The target is the antitoxin Xre/MbcA/ParS-like toxin-binding domain-containing protein from Gammaproteobacteria.

Target sequence: MDEVQFEIGRKGAERIAGRWGLAQEQIELLLSNDLERISYVLGIYKALRIIYPTEERANAWPAKPNRAFGGRSALDLMLEGDLAKVRRYLDGQCFEVPEEMESAAQAARVLRDDERY

Starting antibody Fv, numbered sequentially along each chain: VH: EVQLLESGGGVVQPGGSLRLSCAASGFTFSNNVINWVRQAPGRGLEWVSAIRGSGGTAYYADSVKGRFTISRDNSKNTLYLQMNSLRAEDTAVYYCAKPSSDYDPDRLILPWAYWGQGTLVTVSS VL: DIVMTQSPLSLPVTPGEPASISCRSSQSLEDALGDDTFDWYLQKPGQSPQLLIYLVSNRASGVPDRFSGSGSGTDFTLKISRVEAEDVGVYYCMQKFYPPRTFGQGTRLEIK

Folding the sequences together gives this model.
């Protein structure tokens, strides 16, 4: 594994988890210096940005109670280590999105480091 | 006008193969997930397979996984279903269906507003 | 797989009478946007399926207002306020929440 690639991924995942409202101790628990967990967080974020038209709505979703999770939030599942269930839930909903729209949305997010609403 | 037209059905013996086609027009084919749905005579509807617009990702019902392959040729606006190792239980009318062309950024799951006429596949000895 | 259970499976109706069809999913169909990803389809005799109601309660284009859908979570209902002869066919509920997409068994509506 490339140490530079791992560190870039971890830093990105930490920033994302912070935007979801997790405290630093929770972020450490979530990521556990584990490439698989980091990859899930990045993938979950990408799926949310495809689903939601704004970053604000995408970042608000993980903390919301969800009937598909028995009234728990996606964050509850992720902190218990079940990131895969959250990813599969979101993947089922991204399947219908036109791939051209996915690419445009991802490109816009890369350009949005200093975006204003 | 959106149109979907299935073809390639016919009579085959068990273990045989058929390739179904779904010719599409009236919309941007490459932007659409297209589905195969089948209906055995006198029975209900069963989803079979779907493929994303680029052709890079496909899903299959467990009943056909490993035997059927969905594909698309975006230059010909055509969806395909290659059916191998056919069984009597695969006997059905096969439809292609697509979501509405009206993309809505506030709704990801679009209704299947367009269906073809269907093509009959009969697997009998 | 998400199991969709319709009732009744056979529905003989006198023209002008109301009709009601129930469908239950084996799990919640609420997607990340808060929509219940549940549709109704009608297959008239000799025809392909056609979209009737999408996302629980939205009538497709050209569907008369005597058709209405309701429900949430796992329990959904299609109602026809006054059945007409042209309403004969098989009604299917379907979930689009997660692959594989699954249908109910179908409810055959017939004129008595």
């Amino acid at each position: 594994m490339d140490e530079v690639q791992f560190e870039i991924g971890r830093k990105g995942a930490e920033r994302i988890a912070g935007r979801w409202g997790l405290a630093q101790e929770q972020i450490e628990l979530l990521l556990s210096n584990d490439l698989e967990r980091i990859s899930y967080v990045l993938g979950i974020y990408k799926a949310l940005r495809i689903i939601y038209p704004t970053e604000e709505r995408a970042n608000a979703w993980p903390a919301k109670p969800n009937r598909a999770f028995g009234g728990r939030s996606a964050l509850d599942l992720m902190l218990e280590g079940d990131l895969a269930k959250v990813r599969r839930y979101l993947d089922g909903q991204c399947f219908e999105v036109p791939e051209e729209m996915e690419s445009a949305a991802q490109a816009a997010r890369v350009l949005r480091d200093d975006e204003r609403y | 006008e959106v149109q979907l037209l299935e073809s390639g059905g016919g009579v085959v013996q068990p273990g045989g193969s058929l390739r179904l086609s779904c010719a599409a027009s009236g919309f941007t084919f490459s932007n659409n997930v297209i589905n195969w749905v089948r209906q055995a005579p006198g029975r209900g509807l069963e989803w079979v397979s779907a493929i994303r617009g680029s052709g890079g990702t496909a899903y299959y019902a467990d009943s056909v996984k490993g035997r059927f392959t969905i594909s698309r040729d975006n230059s010909k606006n055509t969806l395909y279903l290659q059916m191998n190792s056919l069984r009597a239980e695969d006997t059905a009318v096969y439809y292609c269906a697509k979501p509405s062309s009206d993309y809505d950024p506030d709704r990801l799951i679009l209704p299947w507003a367009y269906w073809g006429q269907g093509t009959l596949v009969t697997v009998s000895s | 797989d998400i199991v969709m259970t319709q009732s009744p499976l056979s529905l003989p109706v006198t023209p002008g009478e109301p009709a009601s069809i129930s469908c239950r999913s084996s799990q919640s169909l609420e997607d990340a946007l808060g929509d219940d990803t549940f549709d109704w389809y009608l297959q008239k005799p000799g025809q392909s399926p056609q979209l009737l109601i999408y996302l629980v309660s939205n009538r497709a284009s050209g569907v008369p207002d005597r058709f209405s859908g309701s429900g949430s979570g796992t329990d959904f209902t299609l109602k026809i306020s006054r059945v007409e002869a042209e309403d004969v066919g098989v009604y299917y509920c379907m979930q689009k929440f997660y692959p594989p997409r699954t249908f109910g068994q179908g409810t055959r509506l017939e004129i008595k």

All structures and outcomes here are model predictions, not experimental results.

In the first step, the VH p.Arg52His/p.Tyr103Lys variant shows sharply reduced predicted binding compared with the starting design. VH Arg52 hydrogen-bonds to the target backbone at Cys94, Phe95 and Val97 and forms salt bridges with Glu99 and Glu102, while VH Tyr103 rests against target Pro98 and Met101. Histidine probably lacks arginine's reach and charge, but the variant cannot be placed reliably and either replacement could be responsible. The starting design remains the template, the best design so far on which each step builds.

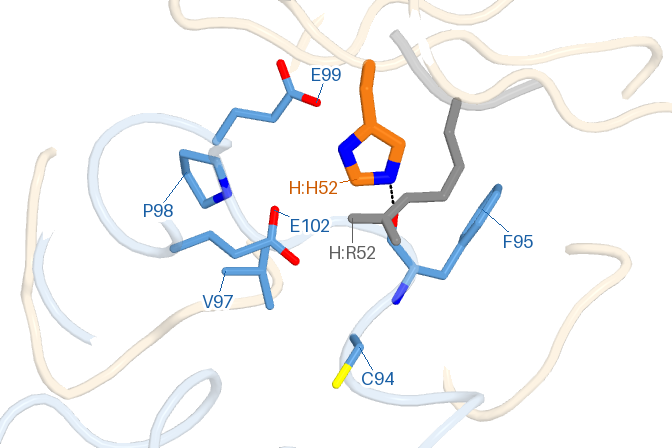
VH p.Arg52His, with the old side chain gray, the new one orange, and target residues including Phe95, Glu99 and Glu102 blue. The close-ups each come from a single predicted structure, whose polar contacts are dashed; only those that persist from model to model count as bonds in the text.

The predicted effect of VL p.Leu33Gln is weaker binding. In CDR-L1, Leu33 lies against target Ile51 and Tyr52. The variant's pose is uncertain, but a polar amide plausibly suits this hydrophobic patch less well. Leucine stays.

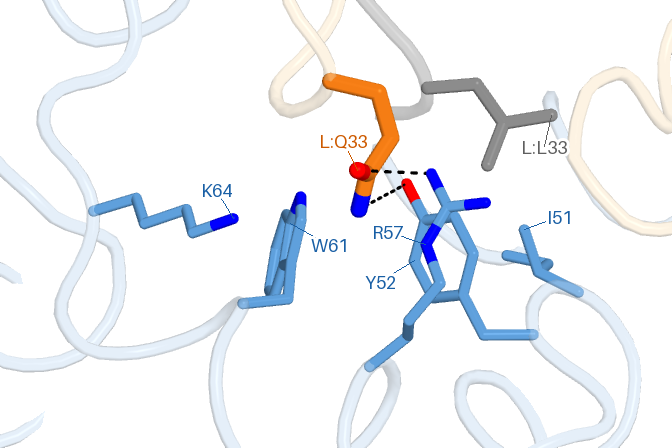
VL p.Leu33Gln near target Ile51, Tyr52 and Trp61.

The next step pairs VH p.Leu108Thr with VL p.Glu30His, and the computed outcome is a steep decline. VH Leu108 contacts target Ile51, and VL Glu30 pairs with target Arg67 while its backbone bonds to Tyr89. Removing hydrophobic bulk or a complementary charge could each be costly, and no dependable pose distinguishes them. Neither replacement is kept.

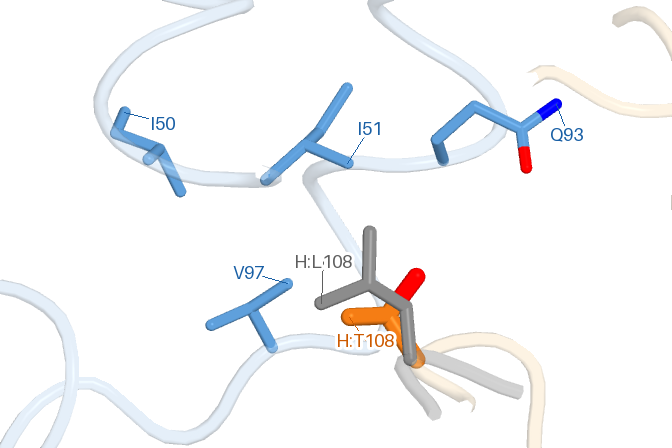
VH p.Leu108Thr with target Ile50, Ile51, Gln93 and Val97.

Introducing VL p.Asp31Glu/p.Phe97Glu greatly lowers predicted affinity. VL Asp31 touches target Gln93 and bonds through its backbone to Tyr89, which VL Phe97 also contacts. Exchanging a ring for a charge beside that tyrosine may be unfavorable, though the replacements are not separated and the binding mode is unresolved. The template stands.

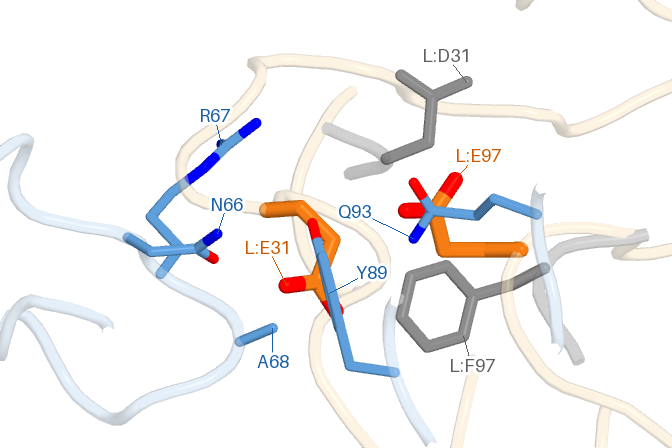
VL p.Asp31Glu/p.Phe97Glu laid onto the earlier pose, near target Arg67, Tyr89 and Gln93.

The variant with VH p.Val33Ala and VL p.Leu33Gln shows reduced modelled binding and is dropped. VH Val33 sits against target Phe95 and Glu96, and VL Leu33 against target Ile51 and Tyr52. No reliable pose emerges, and the glutamine alone gives a similar decline, so the alanine need not be at fault.

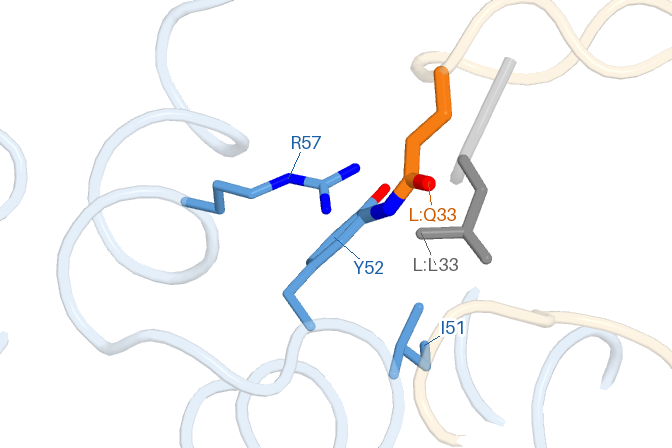
VL p.Leu33Gln beside target Ile51, Tyr52 and Arg57.

The expected effect of VL p.Tyr98Leu/p.Pro99Leu is stronger binding. In CDR-L3, Leu98 keeps the tyrosine's contact with target Arg88 but gives up Gly92. Where proline only grazes target Gly92, VL Leu99 packs against Gly92 and Phe95 and makes a backbone hydrogen bond to Arg88. Leucine has the backbone NH that proline lacks, which may contribute. Among other shifts, VL Asp1 gains a salt bridge with target Arg88, and VH Arg52 loses its bridge to target Glu99. Both replacements enter the template.

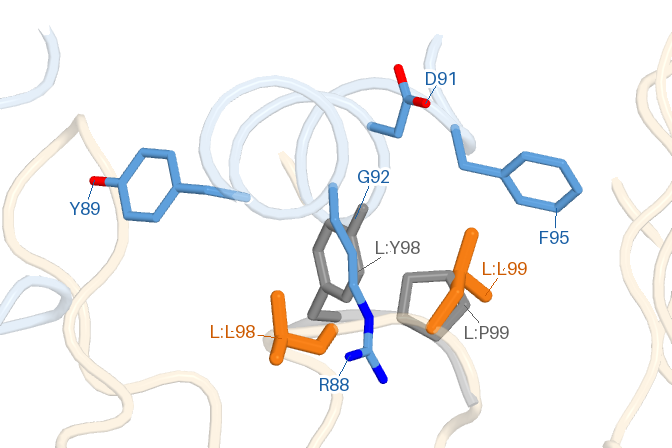
VL p.Tyr98Leu/p.Pro99Leu near target Arg88, Gly92 and Phe95, with the old binder laid onto the new pose.

The binder next receives VH p.Tyr103Asp/p.Asp106Thr, and predicted binding declines. In this template, VH Tyr103 contacts target Pro98 and Ala105, and VH Asp106 forms a salt bridge with target Arg112. VH Asp103 finds no lasting partner, while VH Thr106 trades the salt bridge for hydrogen bonds to target Arg109 and Arg112. These apparently fail to offset the losses, and the pair is discarded.

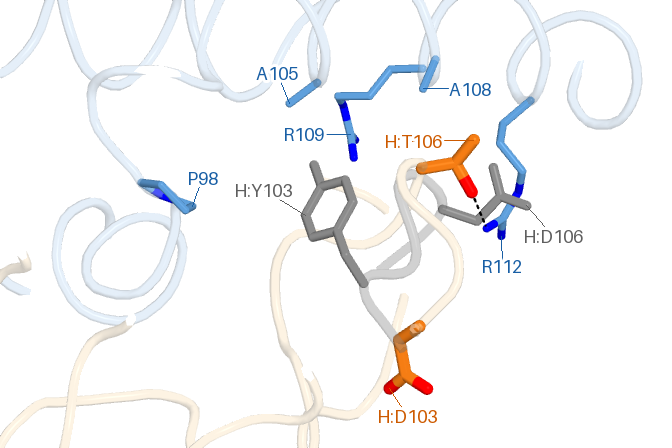
VH p.Tyr103Asp/p.Asp106Thr with target Pro98, Ala105, Arg109 and Arg112.

Introducing VH p.Ser101Ala with VL p.Phe97Val raises computed affinity. Neither residue at VH position 101 holds a steady contact here. VL Phe97 touches target Ala68 and Tyr89, whereas valine touches Gln93. Target Tyr89 meanwhile gains hydrogen bonds from the backbone of VL Glu30 and Asp31, and packing from VL Leu98. The smaller side chain may let these loops settle, although the credit belongs to the pair. Both are carried forward.

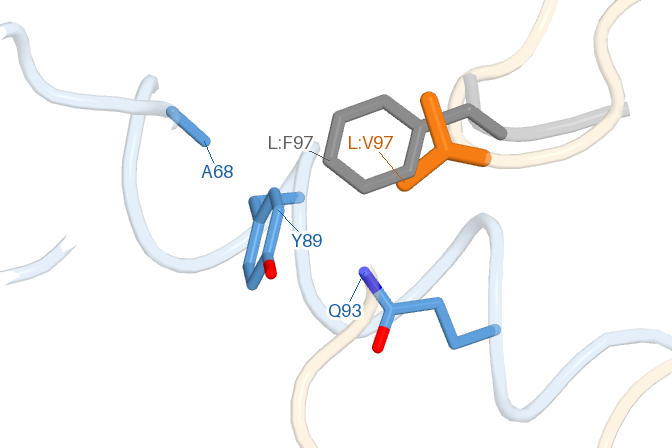
VL p.Phe97Val among target Ala68, Tyr89 and Gln93.

The variant combining VH p.Val33Ala and VL p.Arg101Lys shows reduced predicted binding. VH Ala33 still reaches target Phe95 and Glu96. VL Lys101 preserves the salt bridge with target Glu96 but loses arginine's hydrogen bond to the Gly92 backbone, and VL Leu99 comes away from target Phe95. Arginine's broad guanidinium group seems better able to serve both partners. The template is unchanged.

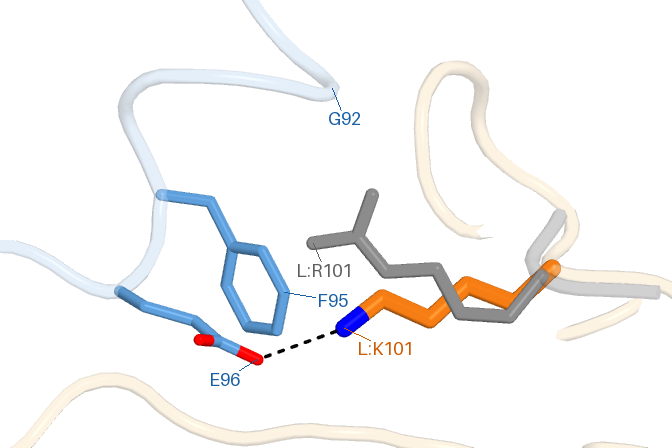
VL p.Arg101Lys with target Gly92, Phe95 and Glu96.

With VH p.Ser30Lys/p.Asp106Asn, binding is expected to be about as strong as before. VH Ser30 only brushes target Glu100, whereas lysine forms a salt bridge with it. VH Asp106 has by now just a marginal contact with target Arg112, and asparagine has no steady one. The new charge pair brings no evident net benefit, and neither replacement is adopted.

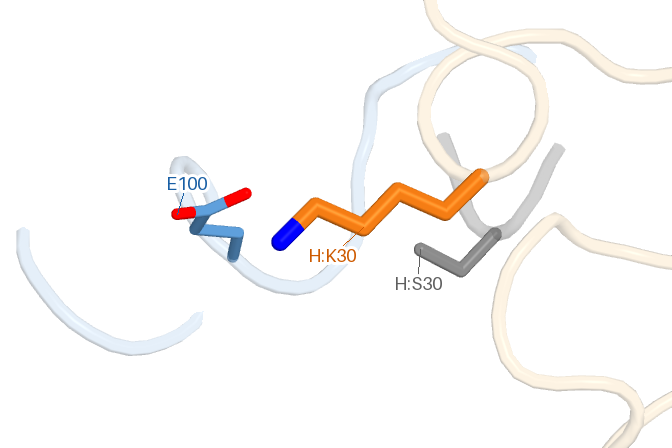
VH p.Ser30Lys beside target Glu100.

The next replacement is VL p.Asp31Asn, and the modelled outcome is an improvement. Both residues bond through the backbone to target Tyr89 and lie against Gln93, so the direct contacts do not explain it. Shedding a charge may make burial easier. Packing also appears elsewhere, including between VL Ala32 and target Trp61. The asparagine joins the template.

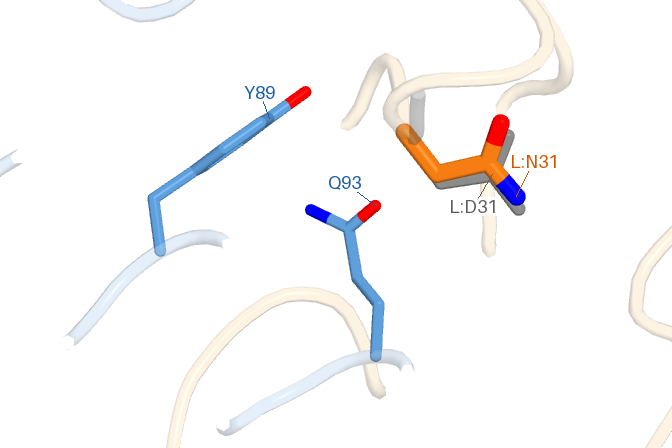
VL p.Asp31Asn with target Tyr89 and Gln93.

Introducing VH p.Val33Phe/p.Ala50Met severely lowers predicted affinity. Both original residues touch target Phe95, as do their larger successors, but VH Phe33 exchanges target Glu96 for Val97 and Pro98. VH Arg52 also loses its hydrogen bond to the target Phe95 backbone. The added bulk probably crowds this site, and the small residues stay.

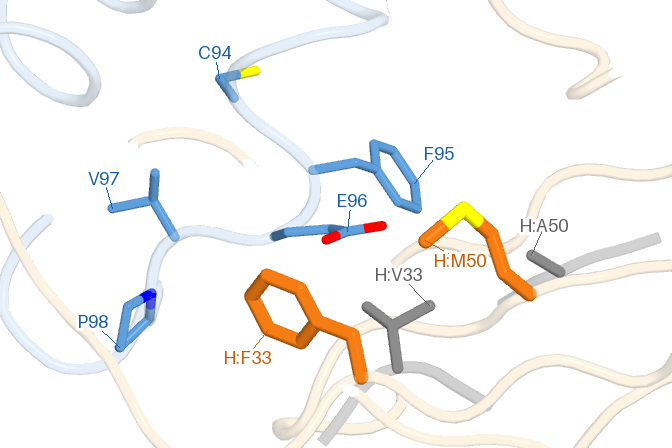
VH p.Val33Phe/p.Ala50Met along target Cys94 to Pro98.

The variant with VH p.Val33Ala and VL p.Leu99Phe shows essentially unchanged computed binding and is not retained. Alanine keeps valine's contacts with target Phe95 and Glu96. Phenylalanine still covers target Gly92 and Phe95, but target Arg88 loses leucine's backbone bond and the VL Asp1 salt bridge. Alanine's apparent tolerance here points to VL Lys101 as the likelier cause of the decline when those two are paired.

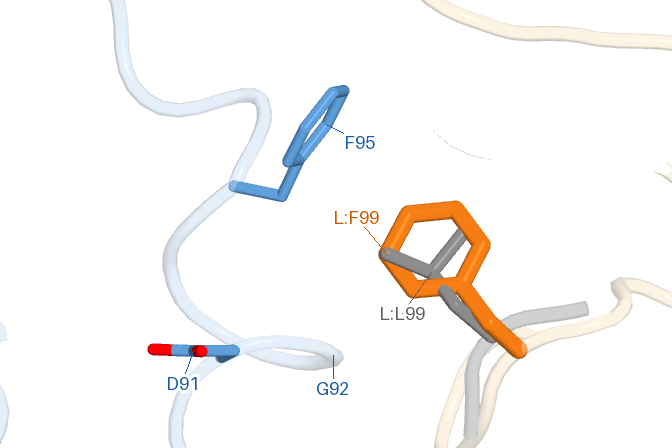
VL p.Leu99Phe near target Asp91, Gly92 and Phe95.

The expected effect of VH p.Tyr59Ile is that binding gets neither stronger nor weaker. Isoleucine maintains this CDR-H2 position's packing against target Phe95 but cannot make tyrosine's hydrogen bond to Asp91, suggesting that the bond adds little. The template keeps tyrosine.

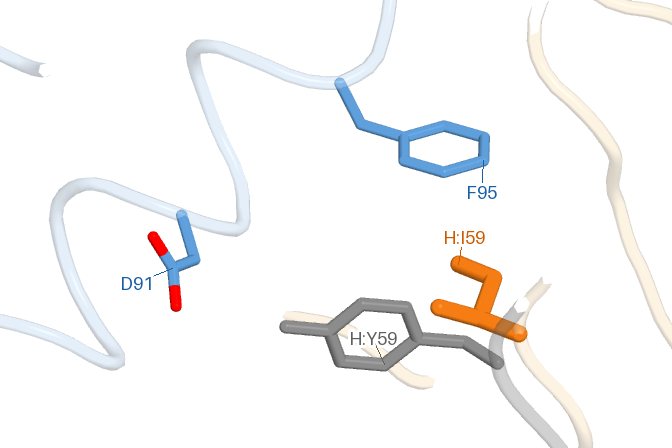
VH p.Tyr59Ile with target Asp91 and Phe95.

Another step applies VH p.Asn31Thr/p.Asp102Thr, and predicted binding improves. VH Thr31 retains asparagine's hydrogen bond to target Glu100 and adds packing and a backbone-to-backbone bond with Glu99. VH Thr102 skims target Met101, where aspartate has no stable contact. VH Asn32 and Ala101 now meet target Pro98, although VH Arg52 gives up contacts with target Val97 and Glu99. A closer CDR-H1 fit and less negative charge near an acidic stretch are both plausible causes. Both replacements enter the template.

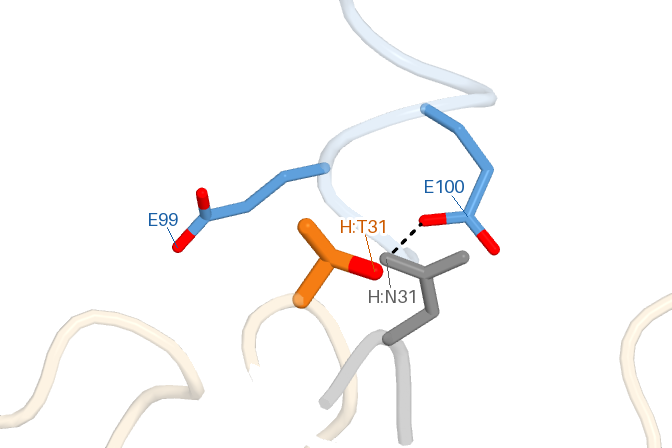
VH p.Asn31Thr beside target Glu99 and Glu100.

Introducing VL p.Ser28Leu leaves expected affinity about where it is. Serine and leucine both lean on target Arg67, and the larger side chain finds no additional partner. Serine stays.

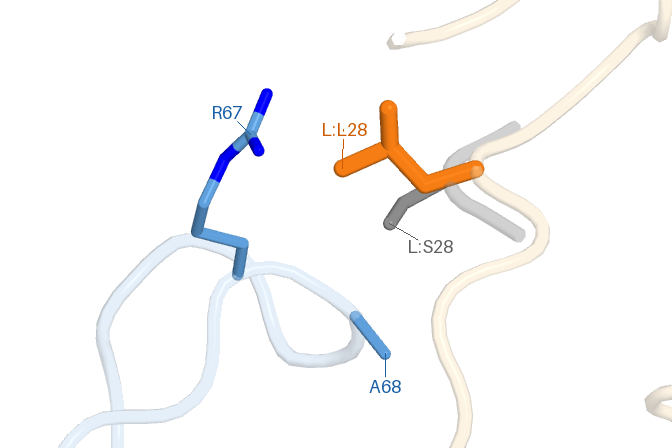
VL p.Ser28Leu near target Arg67 and Ala68.

The best design carries VH p.Asn31Thr/p.Ser101Ala/p.Asp102Thr and VL p.Asp31Asn/p.Phe97Val/p.Tyr98Leu/p.Pro99Leu. Its interface is confidently modelled, and it is predicted to bind far better than the start.

Final sequence: VH: EVQLLESGGGVVQPGGSLRLSCAASGFTFSTNVINWVRQAPGRGLEWVSAIRGSGGTAYYADSVKGRFTISRDNSKNTLYLQMNSLRAEDTAVYYCAKPSATYDPDRLILPWAYWGQGTLVTVSS VL: DIVMTQSPLSLPVTPGEPASISCRSSQSLENALGDDTFDWYLQKPGQSPQLLIYLVSNRASGVPDRFSGSGSGTDFTLKISRVEAEDVGVYYCMQKVLLPRTFGQGTRLEIK

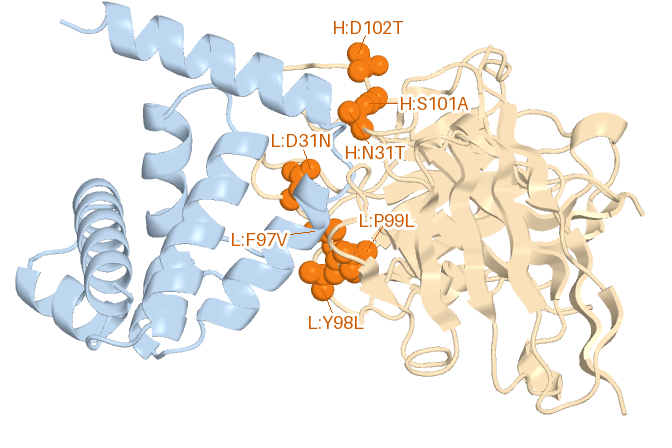
The final complex, with the target pale blue, the binder pale orange and side chains that differ from the start as orange spheres.

The predictions favor a binder that fits closely along target Arg88 to Glu102. Around target Phe95 and Glu96, they favor small side chains at VH 33 and 50, with arginines at VH 52 and VL 101 reaching both acidic side chains and backbone. Along target Arg88 to Gln93, they favor aliphatic residues at VL 97 to 99 and neutral asparagine at VL 31. Near target Pro98 to Met101, they favor threonines at VH 31 and 102, tested only together. The preferred design also keeps VL Leu33 and VH Leu108 on target Ile51, VH Tyr103 on target Met101, and VL Glu30 opposite target Arg67.

The predictions disfavor polar or charged replacements at these hydrophobic contacts, extra bulk at VH 33 and 50, and shorter substitutes for either arginine, though most of that evidence comes from paired replacements. Lysine at VH 30 and leucine at VL 28 offer no clear predicted gain.